# A two-helix minibinder on ribosomal protein L22

The binder covers a mostly helical surface of 50S ribosomal protein L22 from Thermoproteaceae, where exposed hydrophobic side chains lie among arginines and beside a short loop. The binder has 67 residues and meets this surface with two helices. All structures and outcomes here come from a computational model and are plausible predictions that no measurement has checked.

Target: MPSPLVLHRLLAVRSLALRRGVWFRVRPAARALIDAVIIHLRRGGRVKSPALIDALKRAVEEALSLAAPLRVKAKALGYAIAAKLGITVDEERAIALGIQWINTPKRYRGEMLLTWTVAP

Starting binder: SIRELYREFLREYERDLPKTYEVYLALRKDDGLDDEESPEEVFREFLRDYEDEYLRDFREEARGVLQ

Backbone model:
Amino acid sequence: MPSPLVLHRLLAVRSLALRRGVWFRVRPAARALIDAVIIHLRRGGRVKSPALIDALKRAVEEALSLAAPLRVKAKALGYAIAAKLGITVDEERAIALGIQWINTPKRYRGEMLLTWTVAP
Amino acid sequence: SIRELYREFLREYERDLPKTYEVYLALRKDDGLDDEESPEEVFREFLRDYEDEYLRDFREEARGVLQ
Repeated sequence: MPSPLVLHRLLAVRSLALRRGVWFRVRPAARALIDAVIIHLRRGGRVKSPALIDALKRAVEEALSLAAPLRVKAKALGYAIAAKLGITVDEERAIALGIQWINTPKRYRGEMLLTWTVAP
Repeated sequence: SIRELYREFLREYERDLPKTYEVYLALRKDDGLDDEESPEEVFREFLRDYEDEYLRDFREEARGVLQ
């Protein structure tokens, strides 16, 4: 189960939205879902329902749409990093990588990139 | 001001709490975990985690601004 990957994506999206001052412009139901899922996943839980998964995707898309154009920069950066690492990523993975890079302090970036070379 | 930003953040955190907890309970039920702990224990643990997530993000983003 790729719970660690989903958790990392949710944390990156929330952190990005907070840093850009747009998190509280996300609809309350979407914020609640993202936060609840983060907590549930940290405790080892799973999201099984297709309806909940679909709702989560929409909530993430809303948060990211408010954070554009940083999403555009994150995509470009993510593809560039993936190319340097020699890994292939789709658009969604490229954005996640770029966001994670931007949000990772310089001294921890090497460690963060290693996690991508093992489980992209 | 920085104090006003921090107070606004706390107000949003508190306002969001009831809805977030409701969704969390639904996630636990969907996952089949709703029978294992008392309601009081579940809430206490949730509150601890919820506070940690919000305060961590606020502290990280505001670190260079707070004095």

Each trial makes one or more substitutions in the running best, the best binder so far, and is compared with it.

## The face of binder helix 1

Trial 1 changes phenylalanine 9 to methionine, and the variant is predicted to bind more weakly than the running best. The binder's Phe9 rests against target Leu18 and Phe24, whereas methionine only grazes Phe24. The binder shifts, and its Asp30 loses a hydrogen bond to the backbone of target Lys48. In this setting, the ring seems to help seat the helix. The starting design stays.

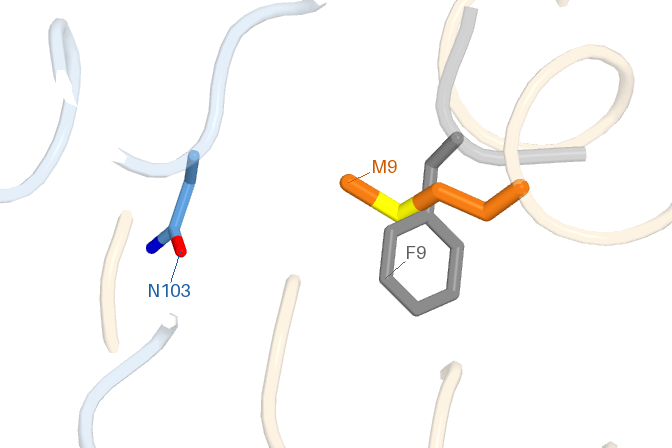
Phenylalanine 9 to methionine near target Asn103, with the old binder overlaid on the new pose; old side chains are gray, new ones orange and target residues blue. In every panel, a dashed line is a polar contact in that particular model; only those that persist from model to model count as bonds in the text.

Trial 2 changes threonine 20 to leucine and tyrosine 24 to aspartate. For this variant, predicted binding deteriorates sharply. The binder's Thr20 sits against target Ala32, Asp35 and Ala36, and its Tyr24 covers target Ile39 and His40. The model cannot place the variant reliably. Replacing a ring with a short, charged group may uncover hydrophobic surface, but the leucine could also contribute. Neither is kept.

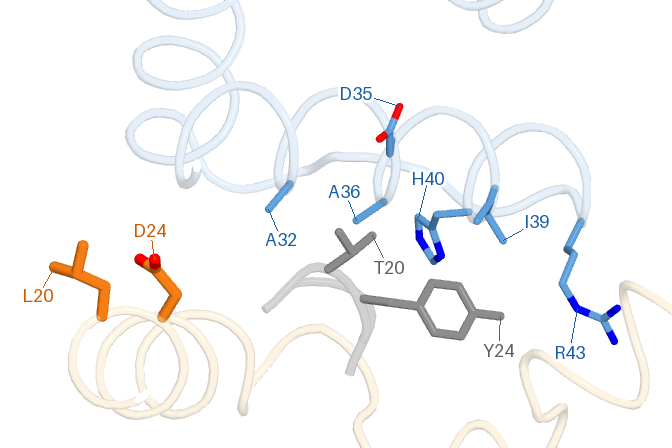
Threonine 20 to leucine and tyrosine 24 to aspartate, overlaid on the earlier pose, with target Ala32, Asp35, Ala36, Ile39, His40 and Arg43.

## Target Leu18 and the neighbouring helix

Trial 3 changes aspartate 57 to serine, and interaction with the target is expected to be favoured. On binder helix 2, Asp57 forms a salt bridge with target Arg14 and touches target Leu18. Serine gives up the bridge but stays against the leucine, while binder Glu60 gains a hydrogen bond to target Ser15. A small neutral group may suit this hydrophobic neighbour better than a carboxylate, which is costly to shield from water. This becomes the running best.

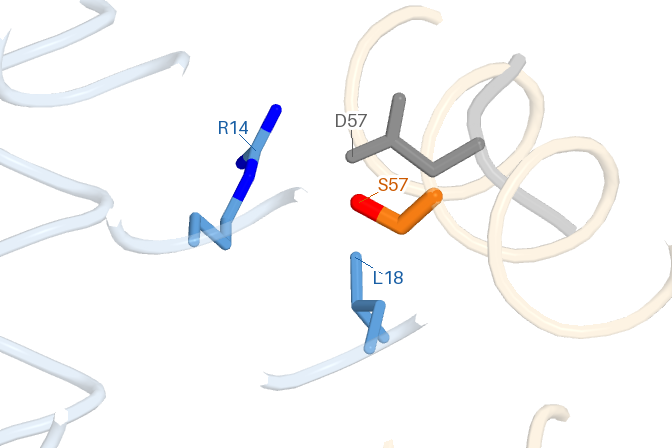
Aspartate 57 to serine, with target Arg14 and Leu18.

Trial 4 changes phenylalanine 9 to tyrosine, threonine 20 to leucine and glutamate 61 to leucine. From what the model says, the combination likely diminishes binding. The binder's Leu20 and Leu61 keep their predecessors' partners, but its Tyr9 touches only target Phe24, and its Ser57 also loses target Leu18. Poorer coverage of Leu18 may be the cost, though no substitution is isolated. All are dropped.

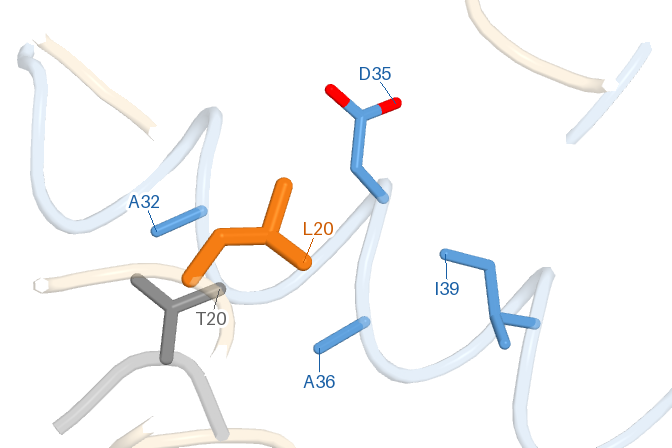
Threonine 20 to leucine, with target Ala32, Asp35, Ala36 and Ile39.

Trial 5 changes aspartate 16 to tyrosine, leucine 27 to tyrosine and arginine 28 to threonine. This binder is predicted to stick far worse than the running best. Beforehand, its Asp16 pairs with target Arg31, its Leu27 nestles among target Ala36, Val37, His40 and Val47, and its Arg28 brushes target His40. Afterwards, no dependable arrangement emerges. A lost charge pair and crowding at position 27 are both plausible causes. The running best stands.

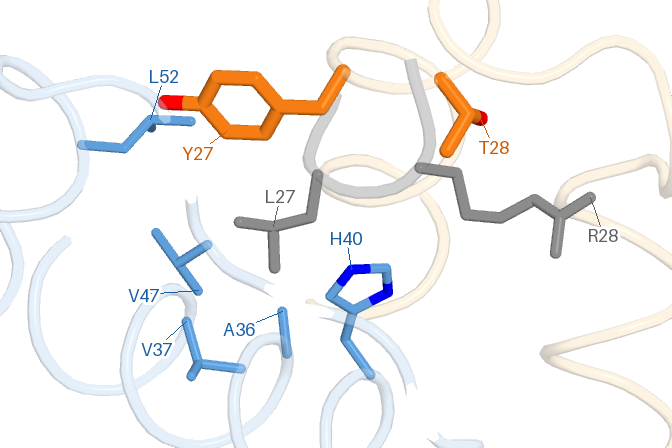
Leucine 27 to tyrosine and arginine 28 to threonine, overlaid on the earlier pose, with target Ala36, Val37, His40, Val47 and Leu52.

Trial 6 changes glutamate 12 to aspartate, which is predicted to reduce affinity. Both side chains lie against target Phe24, so the contacts do not explain the loss. Aspartate is shorter and generally less comfortable in a helix, and either property might matter. The binder keeps Glu12.

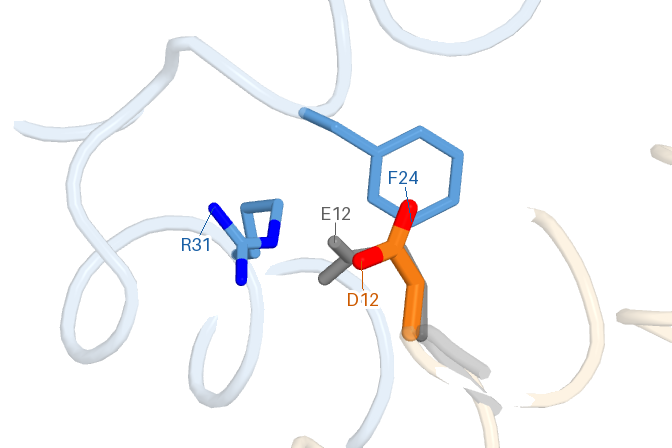
Glutamate 12 to aspartate, with target Phe24 and Arg31.

## The target's arginines and loop

Trial 7 changes tyrosine 24 to glutamate, glutamate 53 to glutamine and arginine 56 to glutamate. The variant is expected to show much weaker binding than the running best. The binder's Glu24 and Glu56 form new salt bridges with target Arg43 and Arg42, respectively. However, position 24 leaves target Ile39 and His40. Neutral Gln53 hydrogen-bonds to target Asp35 but loses the bridges to target Arg14 and Arg42. The new charge pairs apparently cannot repay these losses, and the set is discarded.

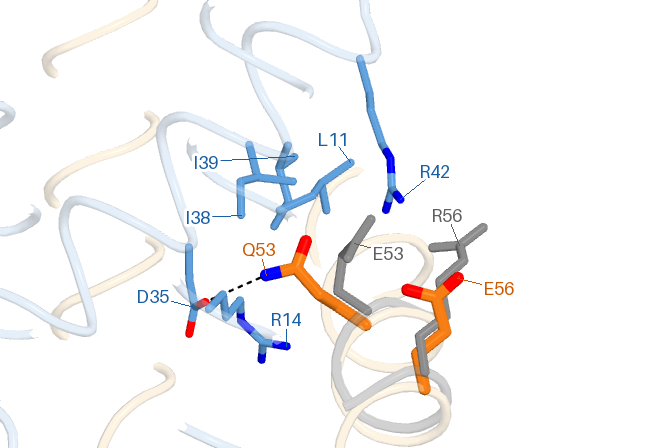
Glutamate 53 to glutamine and arginine 56 to glutamate, with target Leu11, Arg14, Asp35, Ile38, Ile39 and Arg42.

Trial 8 changes aspartate 30 to leucine and aspartate 49 to phenylalanine, and modelled binding deteriorates. The binder's Asp30 hydrogen-bonds to the target loop's backbone at Lys48 and Ser49. A leucine side chain cannot do this, and it makes only slight contact with target Leu52. Binder Phe49 spreads over target Ile39, Arg42 and Arg43 but forfeits the salt bridge to Arg43, as does binder Glu45. Either polar loss could be responsible. Both aspartates stay.

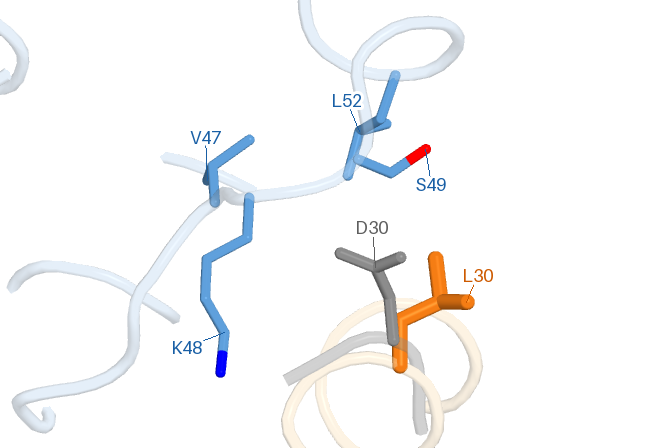
Aspartate 30 to leucine, with target Val47, Lys48, Ser49 and Leu52.

Trial 9 changes glutamate 8 to aspartate, and the interaction is expected to be essentially unaffected. Neither version of this helix 1 residue makes lasting contact with the target, which probably explains the tolerance. Glu8 remains.

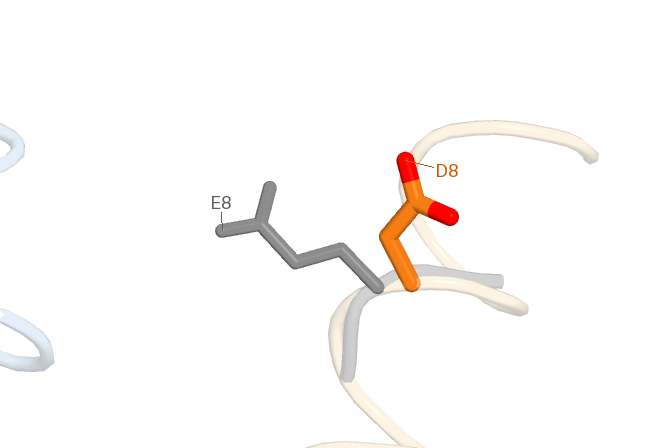
Glutamate 8 to aspartate, with the old binder overlaid on the new pose and no target residue near enough to draw.

Trial 10 changes aspartate 31 to glutamine and glutamate 61 to tyrosine. According to the model, the pair likely enhances binding. The binder's Gln31 keeps hydrogen bonds to target His40 and the Arg46 backbone, while giving up salt bridges to target Arg46 and Lys48. Binder Tyr61 lies against target Leu18, as glutamate did, and a ring may be the better cover for a leucine. Binder Tyr13 also gains a hydrogen bond to target Asp35. The credit cannot be divided, and both substitutions go forward.

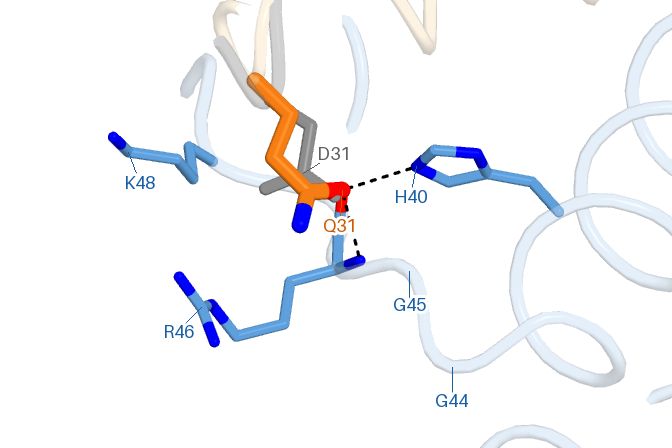
Aspartate 31 to glutamine, with target His40, Gly44, Gly45, Arg46 and Lys48.

## Around target Phe24 and Asp35

Trial 11 changes phenylalanine 9 to valine, and this binder is expected to stick much worse than the running best. Valine still reaches target Phe24 but no longer Leu18. The binder moves, breaking hydrogen bonds from its Tyr13 to target Asp35 and from its Asp30 to the target Ser49 backbone. In this background, the smaller side chain seems to unsettle distant contacts. Phe9 is retained.

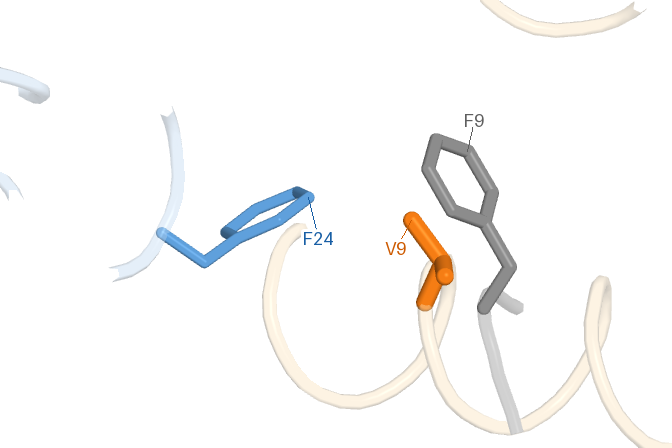
Phenylalanine 9 to valine beside target Phe24, with the old binder overlaid on the new pose.

Trial 12 changes phenylalanine 9 to alanine, tyrosine 24 to glycine and arginine 28 to asparagine. Together they are predicted to reduce affinity greatly. The binder loses the ring that meets target Leu18 and Phe24, and the ring that meets target Ile39, His40 and Arg43. Its Arg28 had only skimmed target His40. The model settles on no trustworthy placement, perhaps because so much packing is removed and glycine loosens helices. None is adopted.

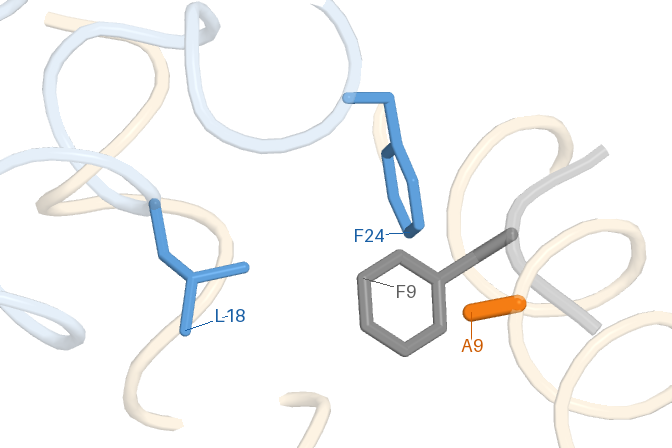
Phenylalanine 9 to alanine, overlaid on the earlier pose, with target Leu18 and Phe24.

Trial 13 changes arginine 15 to threonine and glutamate 53 to methionine, and the variant is predicted to bind more weakly. Binder position 15 has no persistent partner either way. Binder Met53 lies against target Arg14, Asp35, Ile38 and Ile39 but cannot bridge Arg14 and Arg42, and binder Tyr13 loses target Phe24 and Asp35. Together with trial 7, this suggests that position 53 benefits from a negative charge, although neither trial tests it alone. The running best holds.

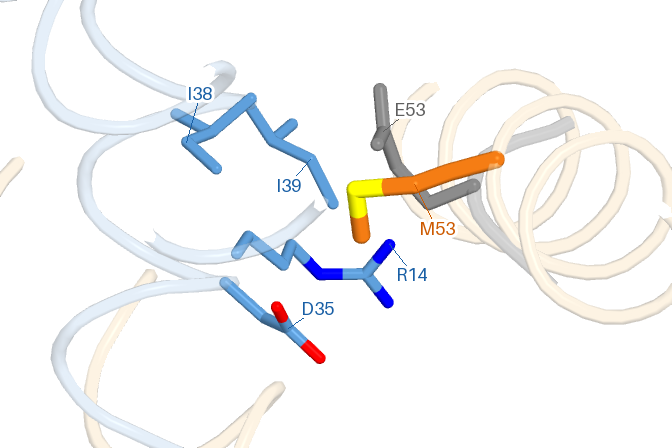
Glutamate 53 to methionine, with target Arg14, Asp35, Ile38 and Ile39 and the old binder overlaid on the new pose.

## Target Arg42 and Arg43

Trial 14 changes arginine 28 to lysine and glutamate 45 to aspartate. Computed binding persists about unchanged. Binder position 28 still only brushes target His40, and binder Asp45 keeps the salt bridge to target Arg43 with less packing. Preserving the charges appears sufficient here. The pair is not carried forward.

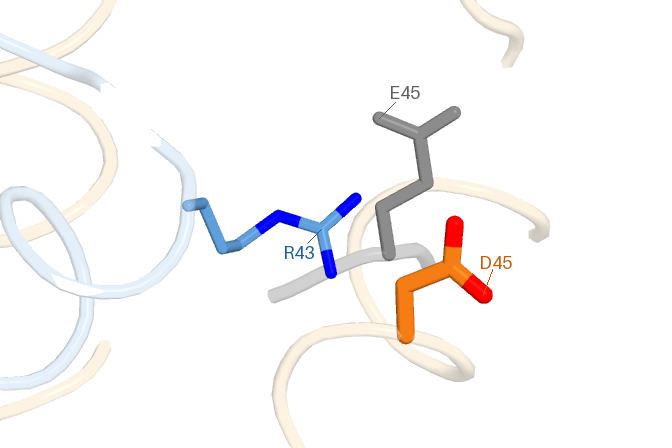
Glutamate 45 to aspartate, with target Arg43.

Trial 15 changes arginine 56 to isoleucine, and the interaction is expected to be roughly unaffected. The binder's Arg56 rests against target Arg42 despite their like charges, whereas isoleucine scarcely reaches target Arg14 or Arg42. Relieved repulsion may offset lost packing. New contacts from binder Val65 and Leu66 to target Asn103 and Gln100 bring no evident net gain. Arg56 stays.

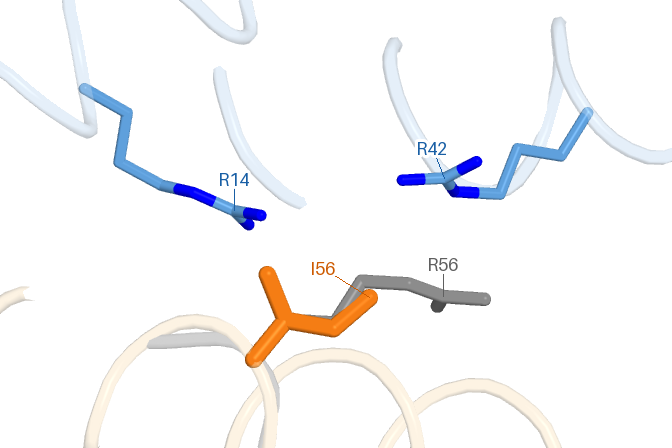
Arginine 56 to isoleucine, with target Arg14 and Arg42 and the old binder overlaid on the new pose.

## Both ends of binder helix 1

Trial 16 changes phenylalanine 9 to valine, glutamine 31 to aspartate and tyrosine 54 to methionine. From what the model says, the combination likely enhances binding. The binder's Val9 again touches only target Phe24. Its Asp31 keeps the hydrogen bonds and restores the salt bridge to target Lys48, and its Tyr13 now also leans on target Asp35. Position 54, on helix 2, has no steady target partner before or after. Valine alone fared badly in trial 11, so its effect evidently depends on the accompanying substitutions, in a way the contacts do not settle. All three are kept.

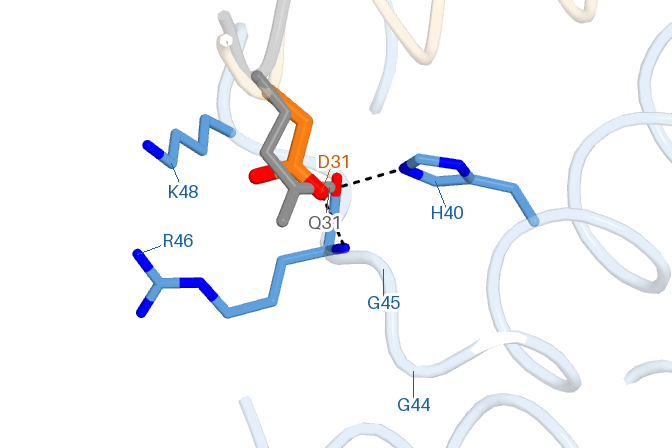
Glutamine 31 to aspartate, with target His40, Gly44, Gly45, Arg46 and Lys48.

Trial 17 changes valine 9 to glycine and glutamate 12 to serine, and this binder is predicted to stick far worse than the running best. Its Gly9 hardly meets target Phe24. Its Ser12 still does, but lacks glutamate's salt bridge to target Arg31. Binder Tyr13 loses both target Phe24 and Asp35. Shrinking these neighbours together may leave this end of the helix poorly supported. Neither is kept.

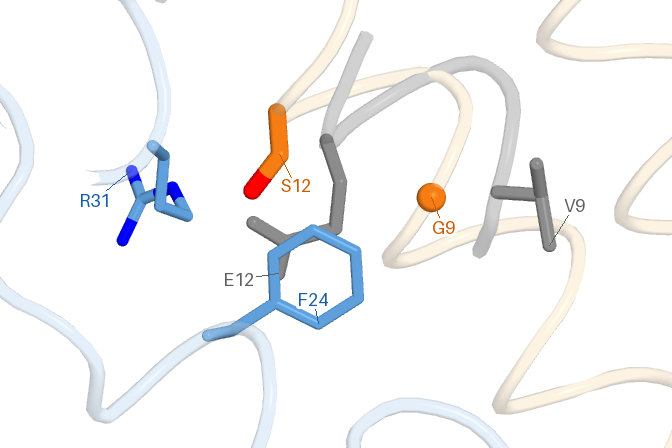
Glutamate 12 to serine and valine 9 to glycine, with target Phe24 and Arg31 and the old binder overlaid on the new pose.

## The whole interface

The overall best is the design from trial 16, which has a confidently modelled interface and is predicted to bind far better than the start. It carries Val9, Met54, Ser57 and Tyr61, with position 31 back at aspartate.

Final binder: SIRELYREVLREYERDLPKTYEVYLALRKDDGLDDEESPEEVFREFLRDYEDEMLRSFREYARGVLQ

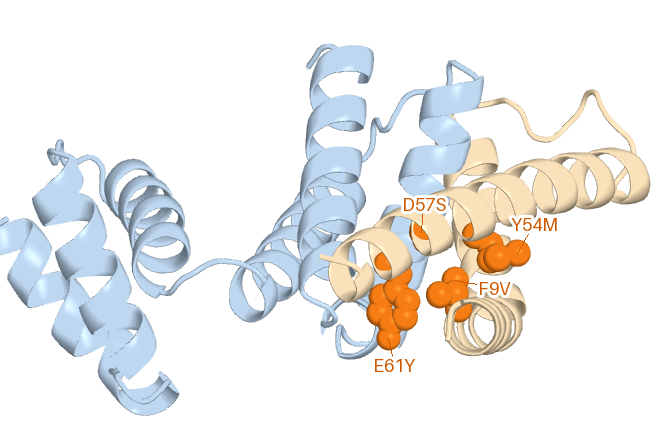
The final complex, with the target pale blue, the binder pale orange and side chains that differ from the start as orange spheres.

The predictions favour a hydrophobic centre with polar contacts at its edges. Binder Thr20, Val23 and Leu27 follow the target helix from Ala32 to His40, while binder Tyr24, Phe46 and Tyr50 gather around target Ile39. Target Phe24 is covered by binder Tyr13, Glu12 and a hydrophobic residue at position 9, whose preferred size depends on the rest of the binder. Beside target Leu18, serine is favoured over aspartate at binder position 57, and tyrosine fits at 61.

Around this centre, the favoured binder offers acidic side chains to the target's arginines: Glu12 and Asp16 to Arg31, Glu53 to Arg14 and Arg42, Asp49 and an acid at 45 to Arg43, and Glu60 to Arg19. The target loop is met by hydrogen-bonding groups, with aspartate at binder position 30 and aspartate or glutamine at 31.

The predictions argue against shortening binder Glu12. Less directly, because the evidence comes from combined substitutions, they argue against glycine or alanine at 9, removing the ring at 24, enlarging 20 or 27, and neutralising 16, 30, 49 or 53. An added salt bridge does not guarantee better predicted binding, and a substitution needs to be judged together with the rest of the sequence.